The starting design is a 113-residue nanobody, modelled against the strands and neighbouring loops of a thioesterase domain-containing protein from an Acidobacteriota bacterium. Every structure and binding effect here is computed, not measured.

Target sequence: MSMERTPTSPTPYSAHLGIEIVETGDGTALLRLPLLEHICNRRGVVHGGALASLLDSALGTAVISSIDHEEWCGTLQLSVQYNDPARRGPLVGVGRVVRRGRHVAFAEGEVTDGEGQIVARAHGTWVIWPGHPDGEATSS

Starting nanobody: EVQLVESGGGVVQPGGSLRLSCVASRINFRLLAVAWYRQTPGNQRDWLATIFSDGETNYADSVKGRFTVSRDNAKNTVYLQMNSLRPEDTALYYCRDFVYNYWGQGTLVTVSS

Here is the predicted structure of the unmutated complex.
Amino acid sequence: MSMERTPTSPTPYSAHLGIEIVETGDGTALLRLPLLEHICNRRGVVHGGALASLLDSALGTAVISSIDHEEWCGTLQLSVQYNDPARRGPLVGVGRVVRRGRHVAFAEGEVTDGEGQIVARAHGTWVIWPGHPDGEATSS
Amino acid sequence: EVQLVESGGGVVQPGGSLRLSCVASRINFRLLAVAWYRQTPGNQRDWLATIFSDGETNYADSVKGRFTVSRDNAKNTVYLQMNSLRPEDTALYYCRDFVYNYWGQGTLVTVSS
Repeated sequence: MSMERTPTSPTPYSAHLGIEIVETGDGTALLRLPLLEHICNRRGVVHGGALASLLDSALGTAVISSIDHEEWCGTLQLSVQYNDPARRGPLVGVGRVVRRGRHVAFAEGEVTDGEGQIVARAHGTWVIWPGHPDGEATSS
Repeated sequence: EVQLVESGGGVVQPGGSLRLSCVASRINFRLLAVAWYRQTPGNQRDWLATIFSDGETNYADSVKGRFTVSRDNAKNTVYLQMNSLRPEDTALYYCRDFVYNYWGQGTLVTVSS
């Protein structure tokens, strides 16, 4: 039972950005991203790509928390709407599963900035495989 | 279906203190990240403070040093300790859950002599 889920730690890419998993379970996830220079454009505004990365991680982590530990998932579609510039951290990414079928899961979520304002929203689709693909059984 | 329930508001003199509480109406709804806001008539809700399930906190500059957010995970409760209250702190105070964006109905704080 204990060795069949993907780790709860961030992937190498997410860790490089500074994304932290605060808590996840029951089809939800709460992630945090400190506002650091490397995630901002030249004007000190958080790059849209960083917001998308936080959302992909938050929604994907929520999906992982809702599937069997034998199963694996990957992003099939992520759509992001950027509602406001983000200039204050930390950024808080939330994901929640909207519907889970046998082969796909749908999730949604948002990013809130350090002043409590929602700055981006997303929805997406994850494919679910019945087992881990070869060469991906360890965290990467 | 889930409501957040704020309590602890009331009338207090300037310089006084109050502690507000925020709980979920459903016993199995765990509060992961909660923020406090306040609102005066005719204005937008102002963010005050956030606390995460791992205990990290953030504060608006306007309340740093006077307000402290805390949590008791065993009671699934988040608190806002308000010290050195001023008439300008008079407002309706709300808590908000980040996971599903549930809000409470608010608890009124009145600071007056």

Numbering runs sequentially along each chain, without an antibody scheme. In the binder's CDR1, Arg30 forms a salt bridge with target Glu23, and Ala33 rests on target Leu30. In CDR2, Asp54 and Glu56 pair with target Arg32, while Phe52 lies against that arginine and target Val92. CDR3 reaches target Thr28, Val92, Arg96, Glu110 and Thr112, and framework Tyr37 and Trp47 meet the target loop around Gly116. Both chains have an Arg96, so we must keep them apart.

All changes are to the binder. Each design is built from and compared with the reference, the best design so far.

## Positions 53 and 96

Would changing Ser53 to Gly and Arg96 to Ala make a stronger or a weaker candidate? Far weaker, the prediction says. Ser53 hydrogen-bonds to target Glu23, and binder Arg96 to target Thr112 and the Gly116 backbone. Neither replacement has a side chain able to do that, which may be why no reliable binding position emerges.

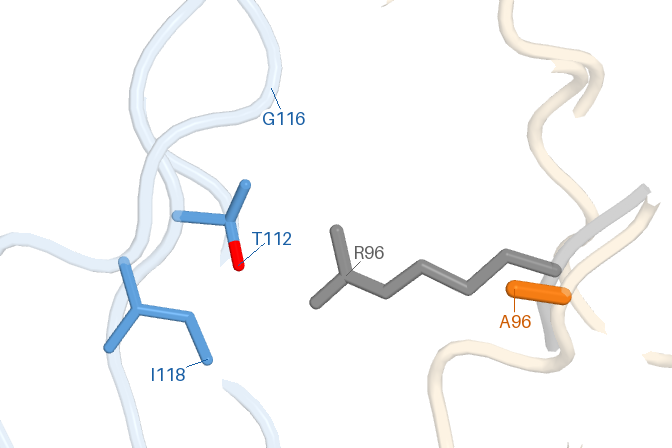
Binder Arg96 to Ala near target Thr112, Gly116 and Ile118, with the old side chain gray, the new one orange and target residues blue. Each close-up shows one of several predicted models, with close polar atoms joined by dashes; the discussion ignores those that don't recur across predictions.

## Positions 52, 96 and 101

Do Phe52 to Met, Arg96 to Phe and Asn101 to Asp weaken or strengthen the association? They are predicted to weaken it greatly, leaving its geometry uncertain. Methionine replaces the ring against target Arg32 and Val92, and phenylalanine cannot supply arginine's hydrogen bonds. Aspartate may also be repelled by target Glu110, the partner of Asn101.

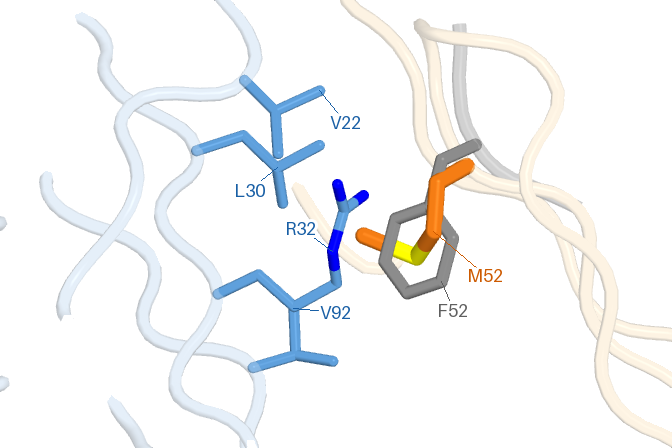
Binder Phe52 to Met, overlaid on the earlier pose, with target Val22, Leu30, Arg32 and Val92.

## Positions 54 and 99

Is the design with Asp54 to Thr and Val99 to Ala an improvement on the reference? No, it is a large predicted step backward, with no dependable placement. Threonine lacks the charge that pairs with target Arg32, and alanine offers target Thr28 less surface than valine does. Either loss could matter.

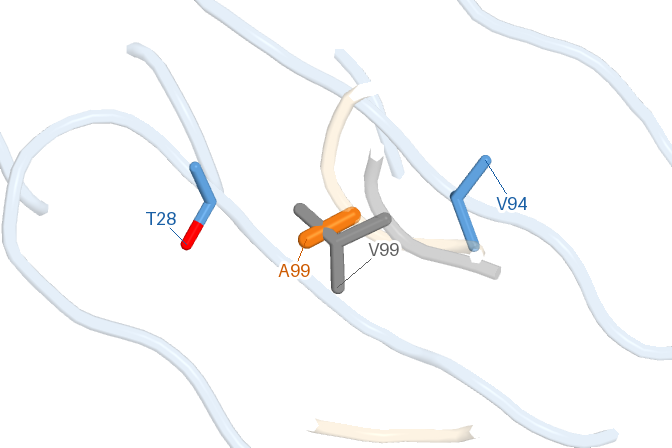
Binder Val99 to Ala beside target Thr28 and Val94.

## Positions 56 and 98

Would you expect Glu56 to Ser and Phe98 to Ala to destabilise the complex? Yes, it is predicted to be less stable. Serine trades the salt bridge to target Arg32 for a hydrogen bond. Alanine gives up the ring's packing on target Val92 and Thr112, merely grazing Val94 and Glu110. A new salt bridge between binder Asp61 and target Arg88 apparently cannot compensate.

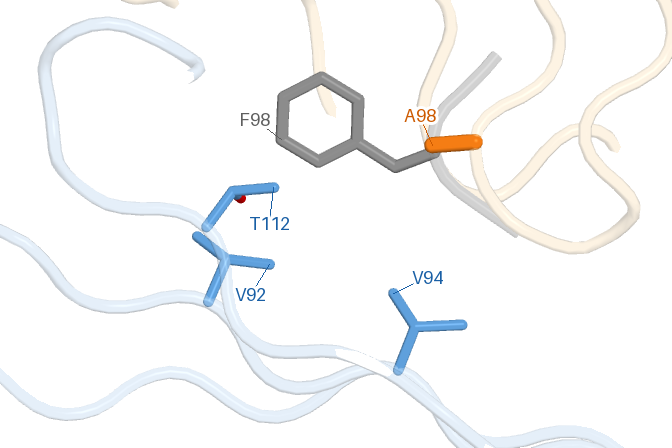
Binder Phe98 to Ala with target Val92, Val94 and Thr112.

## Positions 32, 33 and 98

Do Leu32 to Asn, Ala33 to Phe and Phe98 to Leu do anything to binding? Yes, they sharply weaken predicted binding, and no clear pose remains. Asparagine replaces the leucine against target Glu23, while Leu98 keeps a hydrophobic group for target Val92. Since little Ala33 already reaches target Leu30, a ring there may be too bulky.

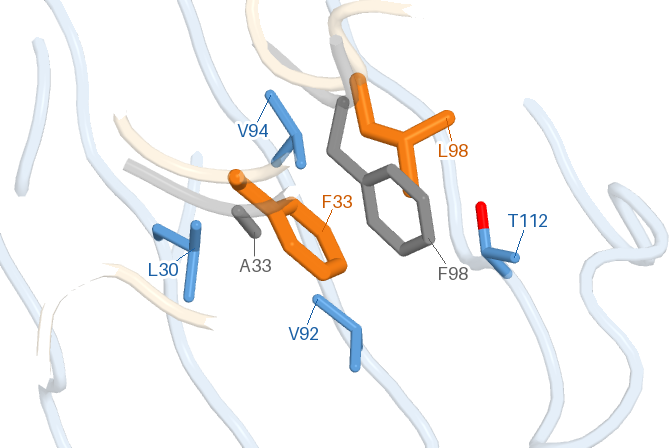
Binder Phe98 to Leu and Ala33 to Phe among target Leu30, Val92, Val94 and Thr112.

## Positions 54 and 101

Would Asp54 to Lys with Asn101 to Gly give a stronger or a weaker candidate? Much weaker, it seems from the modelling, which cannot place it convincingly. Lysine sets a positive charge beside target Arg32, plausibly turning attraction into repulsion. Glycine removes the amide that bonds to target Glu110.

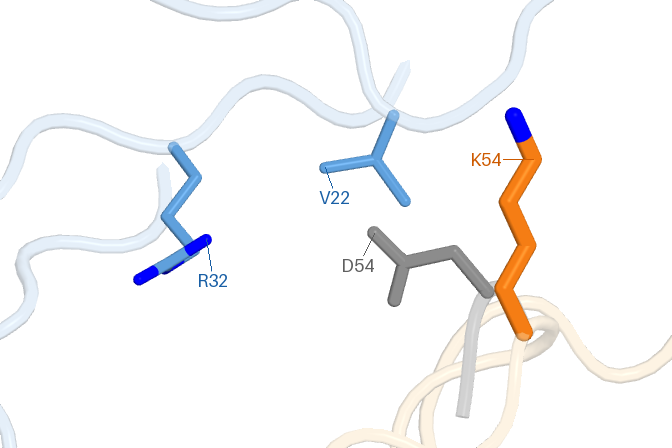
Binder Asp54 to Lys next to target Val22 and Arg32.

## Positions 32 and 98

Do Leu32 to Lys and Phe98 to Ser weaken or strengthen the association? They weaken it, as computed. Lysine keeps leucine's contact with target Glu23 and adds a salt bridge, but binder Arg30 loses its own, so one partner simply replaces another. Serine, like alanine earlier, leaves target Val92 and Thr112 without their packing partner, suggesting that position 98 needs more bulk.

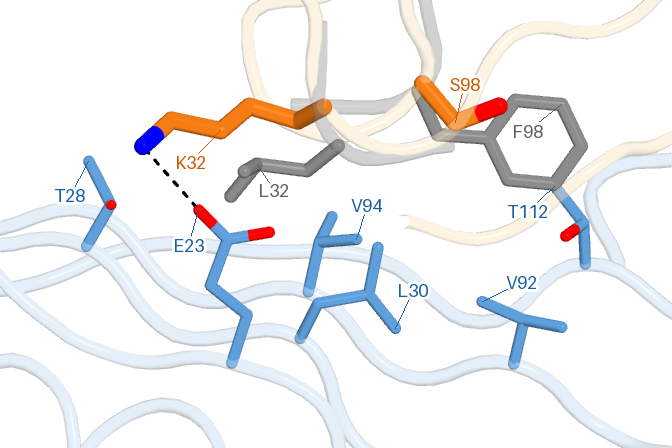
Binder Phe98 to Ser and Leu32 to Lys with target Glu23, Thr28, Leu30, Val92, Val94 and Thr112.

## Positions 33 and 52

Do Ala33 to Gln and Phe52 to Tyr improve on the reference? No, the prediction is a major setback, without a trustworthy pose. Both add size and polarity, one by target Leu30 and the other by Val92 and Arg32. Crowding a largely hydrophobic patch is a possible cause.

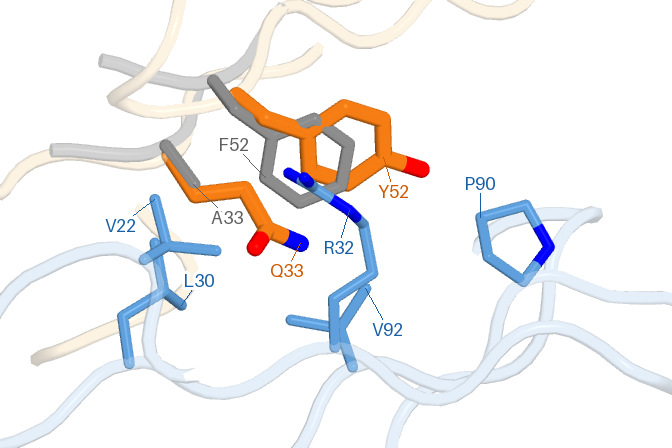
Binder Phe52 to Tyr and Ala33 to Gln, overlaid on the earlier pose, with target Val22, Leu30, Arg32, Pro90 and Val92.

## Positions 99 and 100

Would you expect Val99 to Met and Tyr100 to Phe to destabilise the complex? No, it is predicted to be far more stable, and this design becomes the reference. Where valine packs against target Thr28 alone, the longer, flexible methionine also reaches Ala29, Leu30 and Val94, keeping the backbone hydrogen bond to target Arg96. Phe100 lies on target Thr28 and Arg96 just as tyrosine does. Binder Arg96 loses its bond to target Gly116. Wider hydrophobic contact probably explains the gain, though the changes are not tested separately.

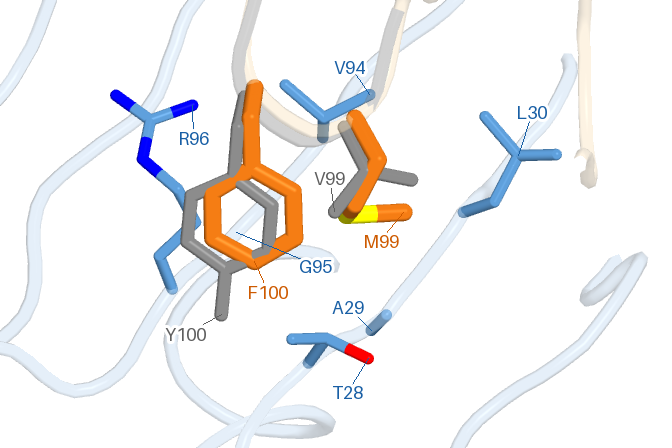
Binder Val99 to Met and Tyr100 to Phe with target Thr28, Ala29, Leu30, Val94, Gly95 and Arg96.

## Positions 54, 98 and 101

Do Asp54 to Asn, Phe98 to Leu and Asn101 to Asp affect binding at all? Yes, predicted binding falls steeply, and the pose is unresolved. Asparagine keeps aspartate's shape but loses the charge facing target Arg32. Asp101 adds a negative charge near target Glu110, which Asn101 only brushes in this reference. These charge changes seem likelier causes than the smaller hydrophobic group by target Val92.

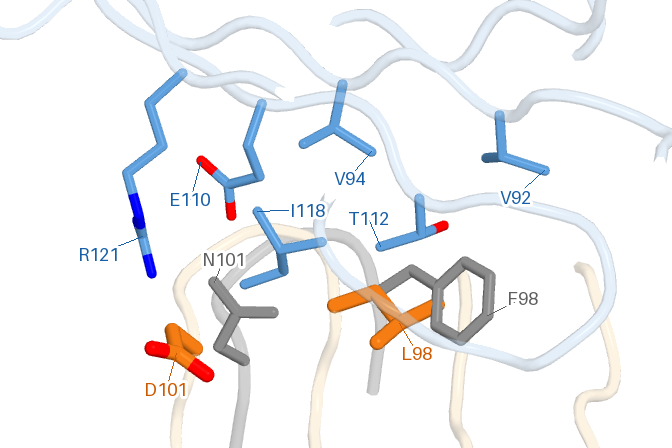
Binder Phe98 to Leu and Asn101 to Asp with target Val92, Val94, Glu110, Thr112, Ile118 and Arg121.

## Positions 56, 58 and 96

Would Glu56 to Tyr, Asn58 to Gln and Arg96 to Met make a stronger or a weaker candidate? Weaker, by prediction. Tyrosine still leans on target Arg32 but cannot form a salt bridge, while glutamine preserves the contact with target Pro90. Methionine loses arginine's hydrogen bond to target Thr112 and its packing on Ile118. The missing polar interactions may outweigh the extra packing that appears around target Leu30.

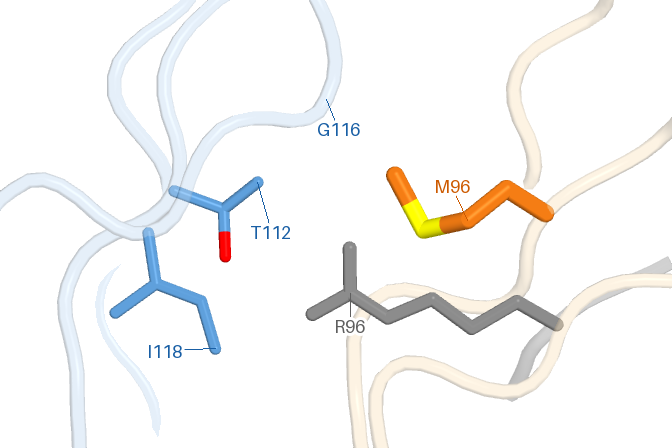
Binder Arg96 to Met near target Thr112, Gly116 and Ile118.

## Positions 56 and 99

Do Glu56 to Ser and Met99 to Ile weaken or strengthen the association? They weaken the modelled association. Serine again offers target Arg32 only a hydrogen bond. Isoleucine retains target Thr28 and Leu30 but loses Ala29 and Val94, so reach may matter as well as hydrophobicity.

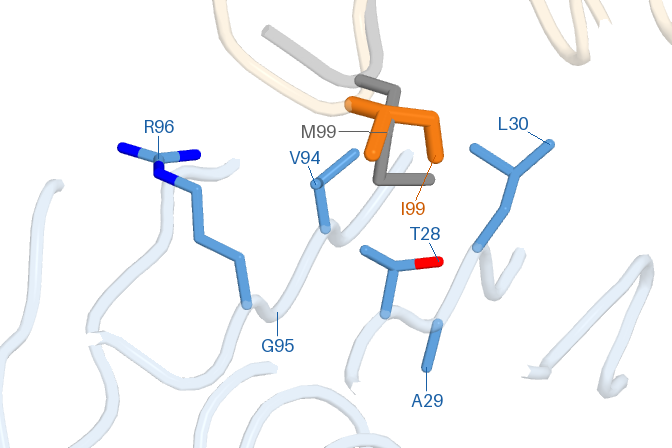
Binder Met99 to Ile with target Thr28, Ala29, Leu30, Val94, Gly95 and Arg96.

## Positions 33 and 99

Is the design with Ala33 to Thr and Met99 to Phe an improvement? No, it is a long step backward in the prediction. Threonine stays on target Leu30 and gains a hydrogen bond to Glu23. Phenylalanine also reaches Glu23, but loses target Val94 and the backbone bond to target Arg96. The binder shifts, perhaps to accommodate the extra bulk, and its Arg30 salt bridge and contacts with target Thr112 disappear.

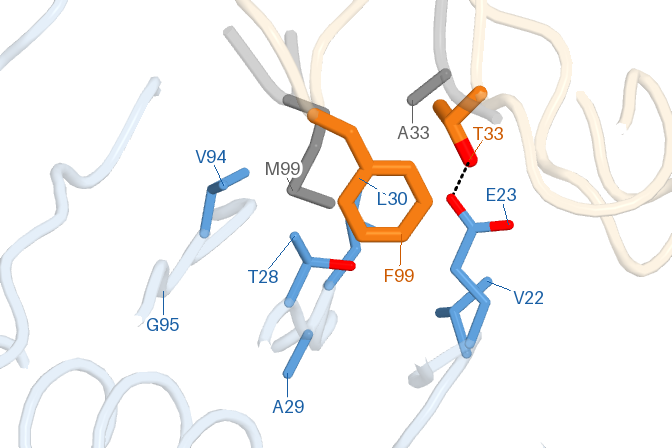
Binder Met99 to Phe and Ala33 to Thr with target Val22, Glu23, Thr28, Ala29, Leu30, Val94 and Gly95.

## Positions 52 and 54

Would you expect Phe52 to Glu and Asp54 to Trp to destabilise the complex? Yes, severely, according to a prediction that finds no secure arrangement. Glutamate brings charge to hydrophobic target Val92, while bulky tryptophan removes a salt bridge to target Arg32. Moving the acid along the loop does not appear to substitute.

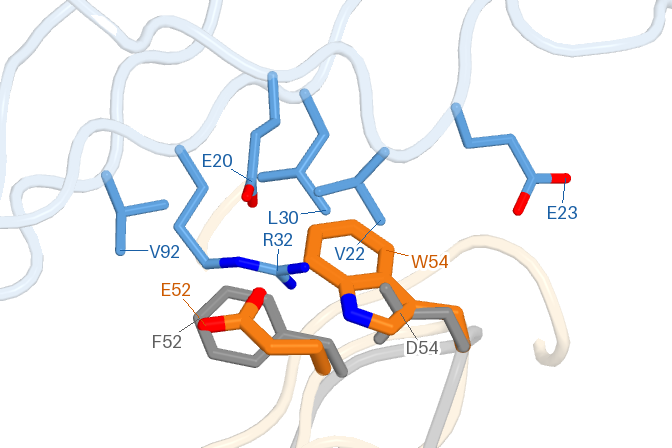
Binder Asp54 to Trp and Phe52 to Glu, overlaid on the earlier pose, with target Glu20, Val22, Glu23, Leu30, Arg32 and Val92.

## Positions 29, 52 and 98

Do Phe29 to Tyr, Phe52 to Leu and Phe98 to Leu do anything to binding? Yes, they greatly strengthen predicted binding, giving us a new reference. Leu52 leaves target Arg32 and settles against Val22, Leu30 and Val92, an aliphatic patch that plausibly suits it. Leu98 preserves the packing on target Val92 and Thr112, so its earlier setbacks may reflect the accompanying changes. Binder Arg96 regains its bond to target Gly116, while Met99 loses target Thr28. Neither residue at position 29 steadily touches the target, so contacts cannot explain any contribution from it.

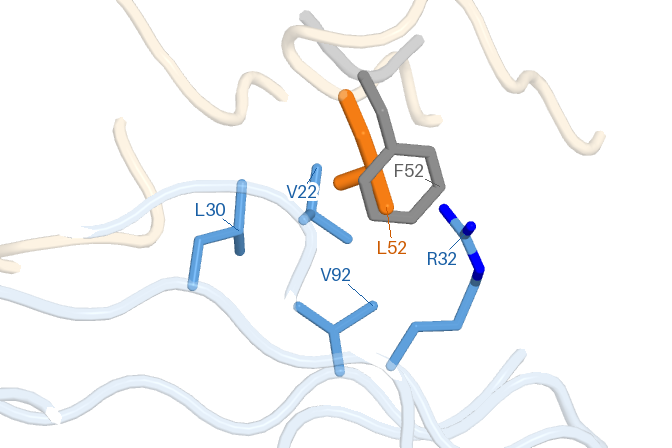
Binder Phe52 to Leu with target Val22, Leu30, Arg32 and Val92.

## Positions 54 and 99 again

Would Asp54 to Tyr with Met99 to Val be a stronger or a weaker candidate? Far weaker, the calculation suggests. Tyrosine keeps the contact with target Val22 but forfeits the salt bridge to Arg32. Valine touches target Thr28 in place of Leu30 and Val94. Binder Leu98 also loses its packing, so the disturbance seems to spread along CDR3.

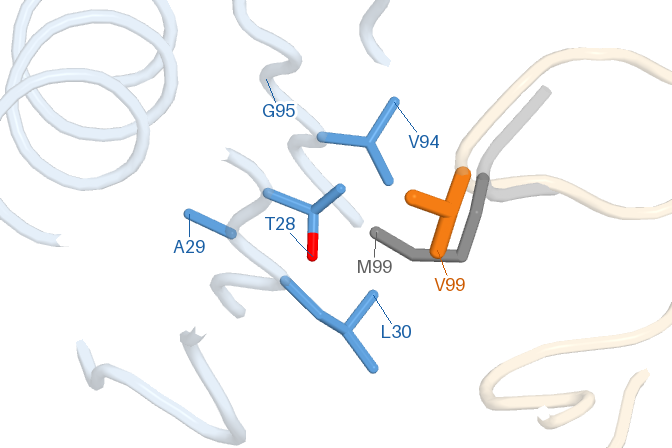
Binder Met99 to Val with target Thr28, Ala29, Leu30, Val94 and Gly95.

## Positions 58 and 100

Do Asn58 to Asp and Phe100 to Val weaken or strengthen the association? They are predicted to weaken it. Asn58 rests on target Pro90 and hydrogen-bonds to the Gly114 backbone, whereas aspartate hardly meets either, perhaps because it lacks the amide donor. Valine loses the ring's contact with target Thr28 and only skims target Arg96. Binder Glu56 also loses its salt bridge.

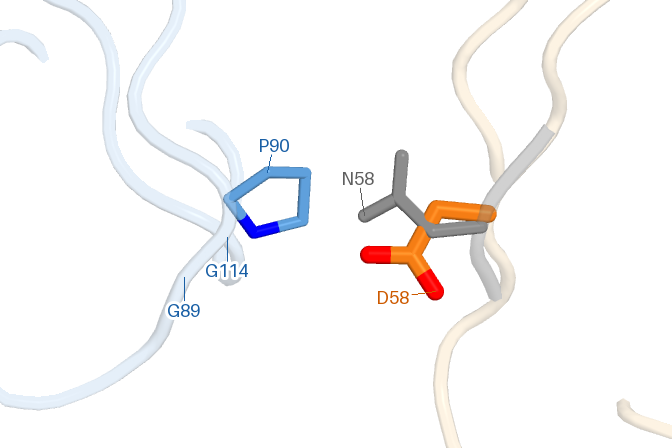
Binder Asn58 to Asp beside target Gly89, Pro90 and Gly114.

## What this target wants

The best design overall carries Phe29 to Tyr, Phe52 to Leu, Phe98 to Leu, Val99 to Met and Tyr100 to Phe. Its predicted binding is far better than the start's, with a confidently modelled interface.

Final nanobody: EVQLVESGGGVVQPGGSLRLSCVASRINYRLLAVAWYRQTPGNQRDWLATILSDGETNYADSVKGRFTVSRDNAKNTVYLQMNSLRPEDTALYYCRDLMFNYWGQGTLVTVSS

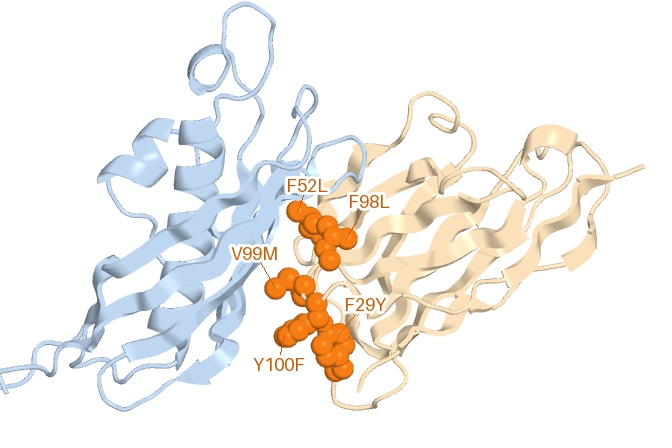
The final complex, with the target pale blue, the binder pale orange and side chains that differ from the start as orange spheres.

Because changes always come in groups, preferences at single positions are inferences. The predictions favor a hydrophobic centre over target Val22, Leu30, Val92 and Val94, supplied by binder Leu52, Leu98 and the long, flexible Met99, with Ala33 staying small. An aromatic ring at position 100 covers target Thr28 and Arg96.

Around that centre, they favor matched polar partners: acidic Asp54 and Glu56 for target Arg32, and Arg30 and Ser53 for target Glu23. Binder Arg96 serves target Thr112 and Gly116, while the amides of Asn58 and Asn101 meet target Gly114 and Glu110.

The predictions argue against removing either acid or binder Arg96, enlarging position 33, shrinking position 98 to alanine or serine, putting a shorter side chain or a ring at 99, and placing negative charge at 52, 58 or 101.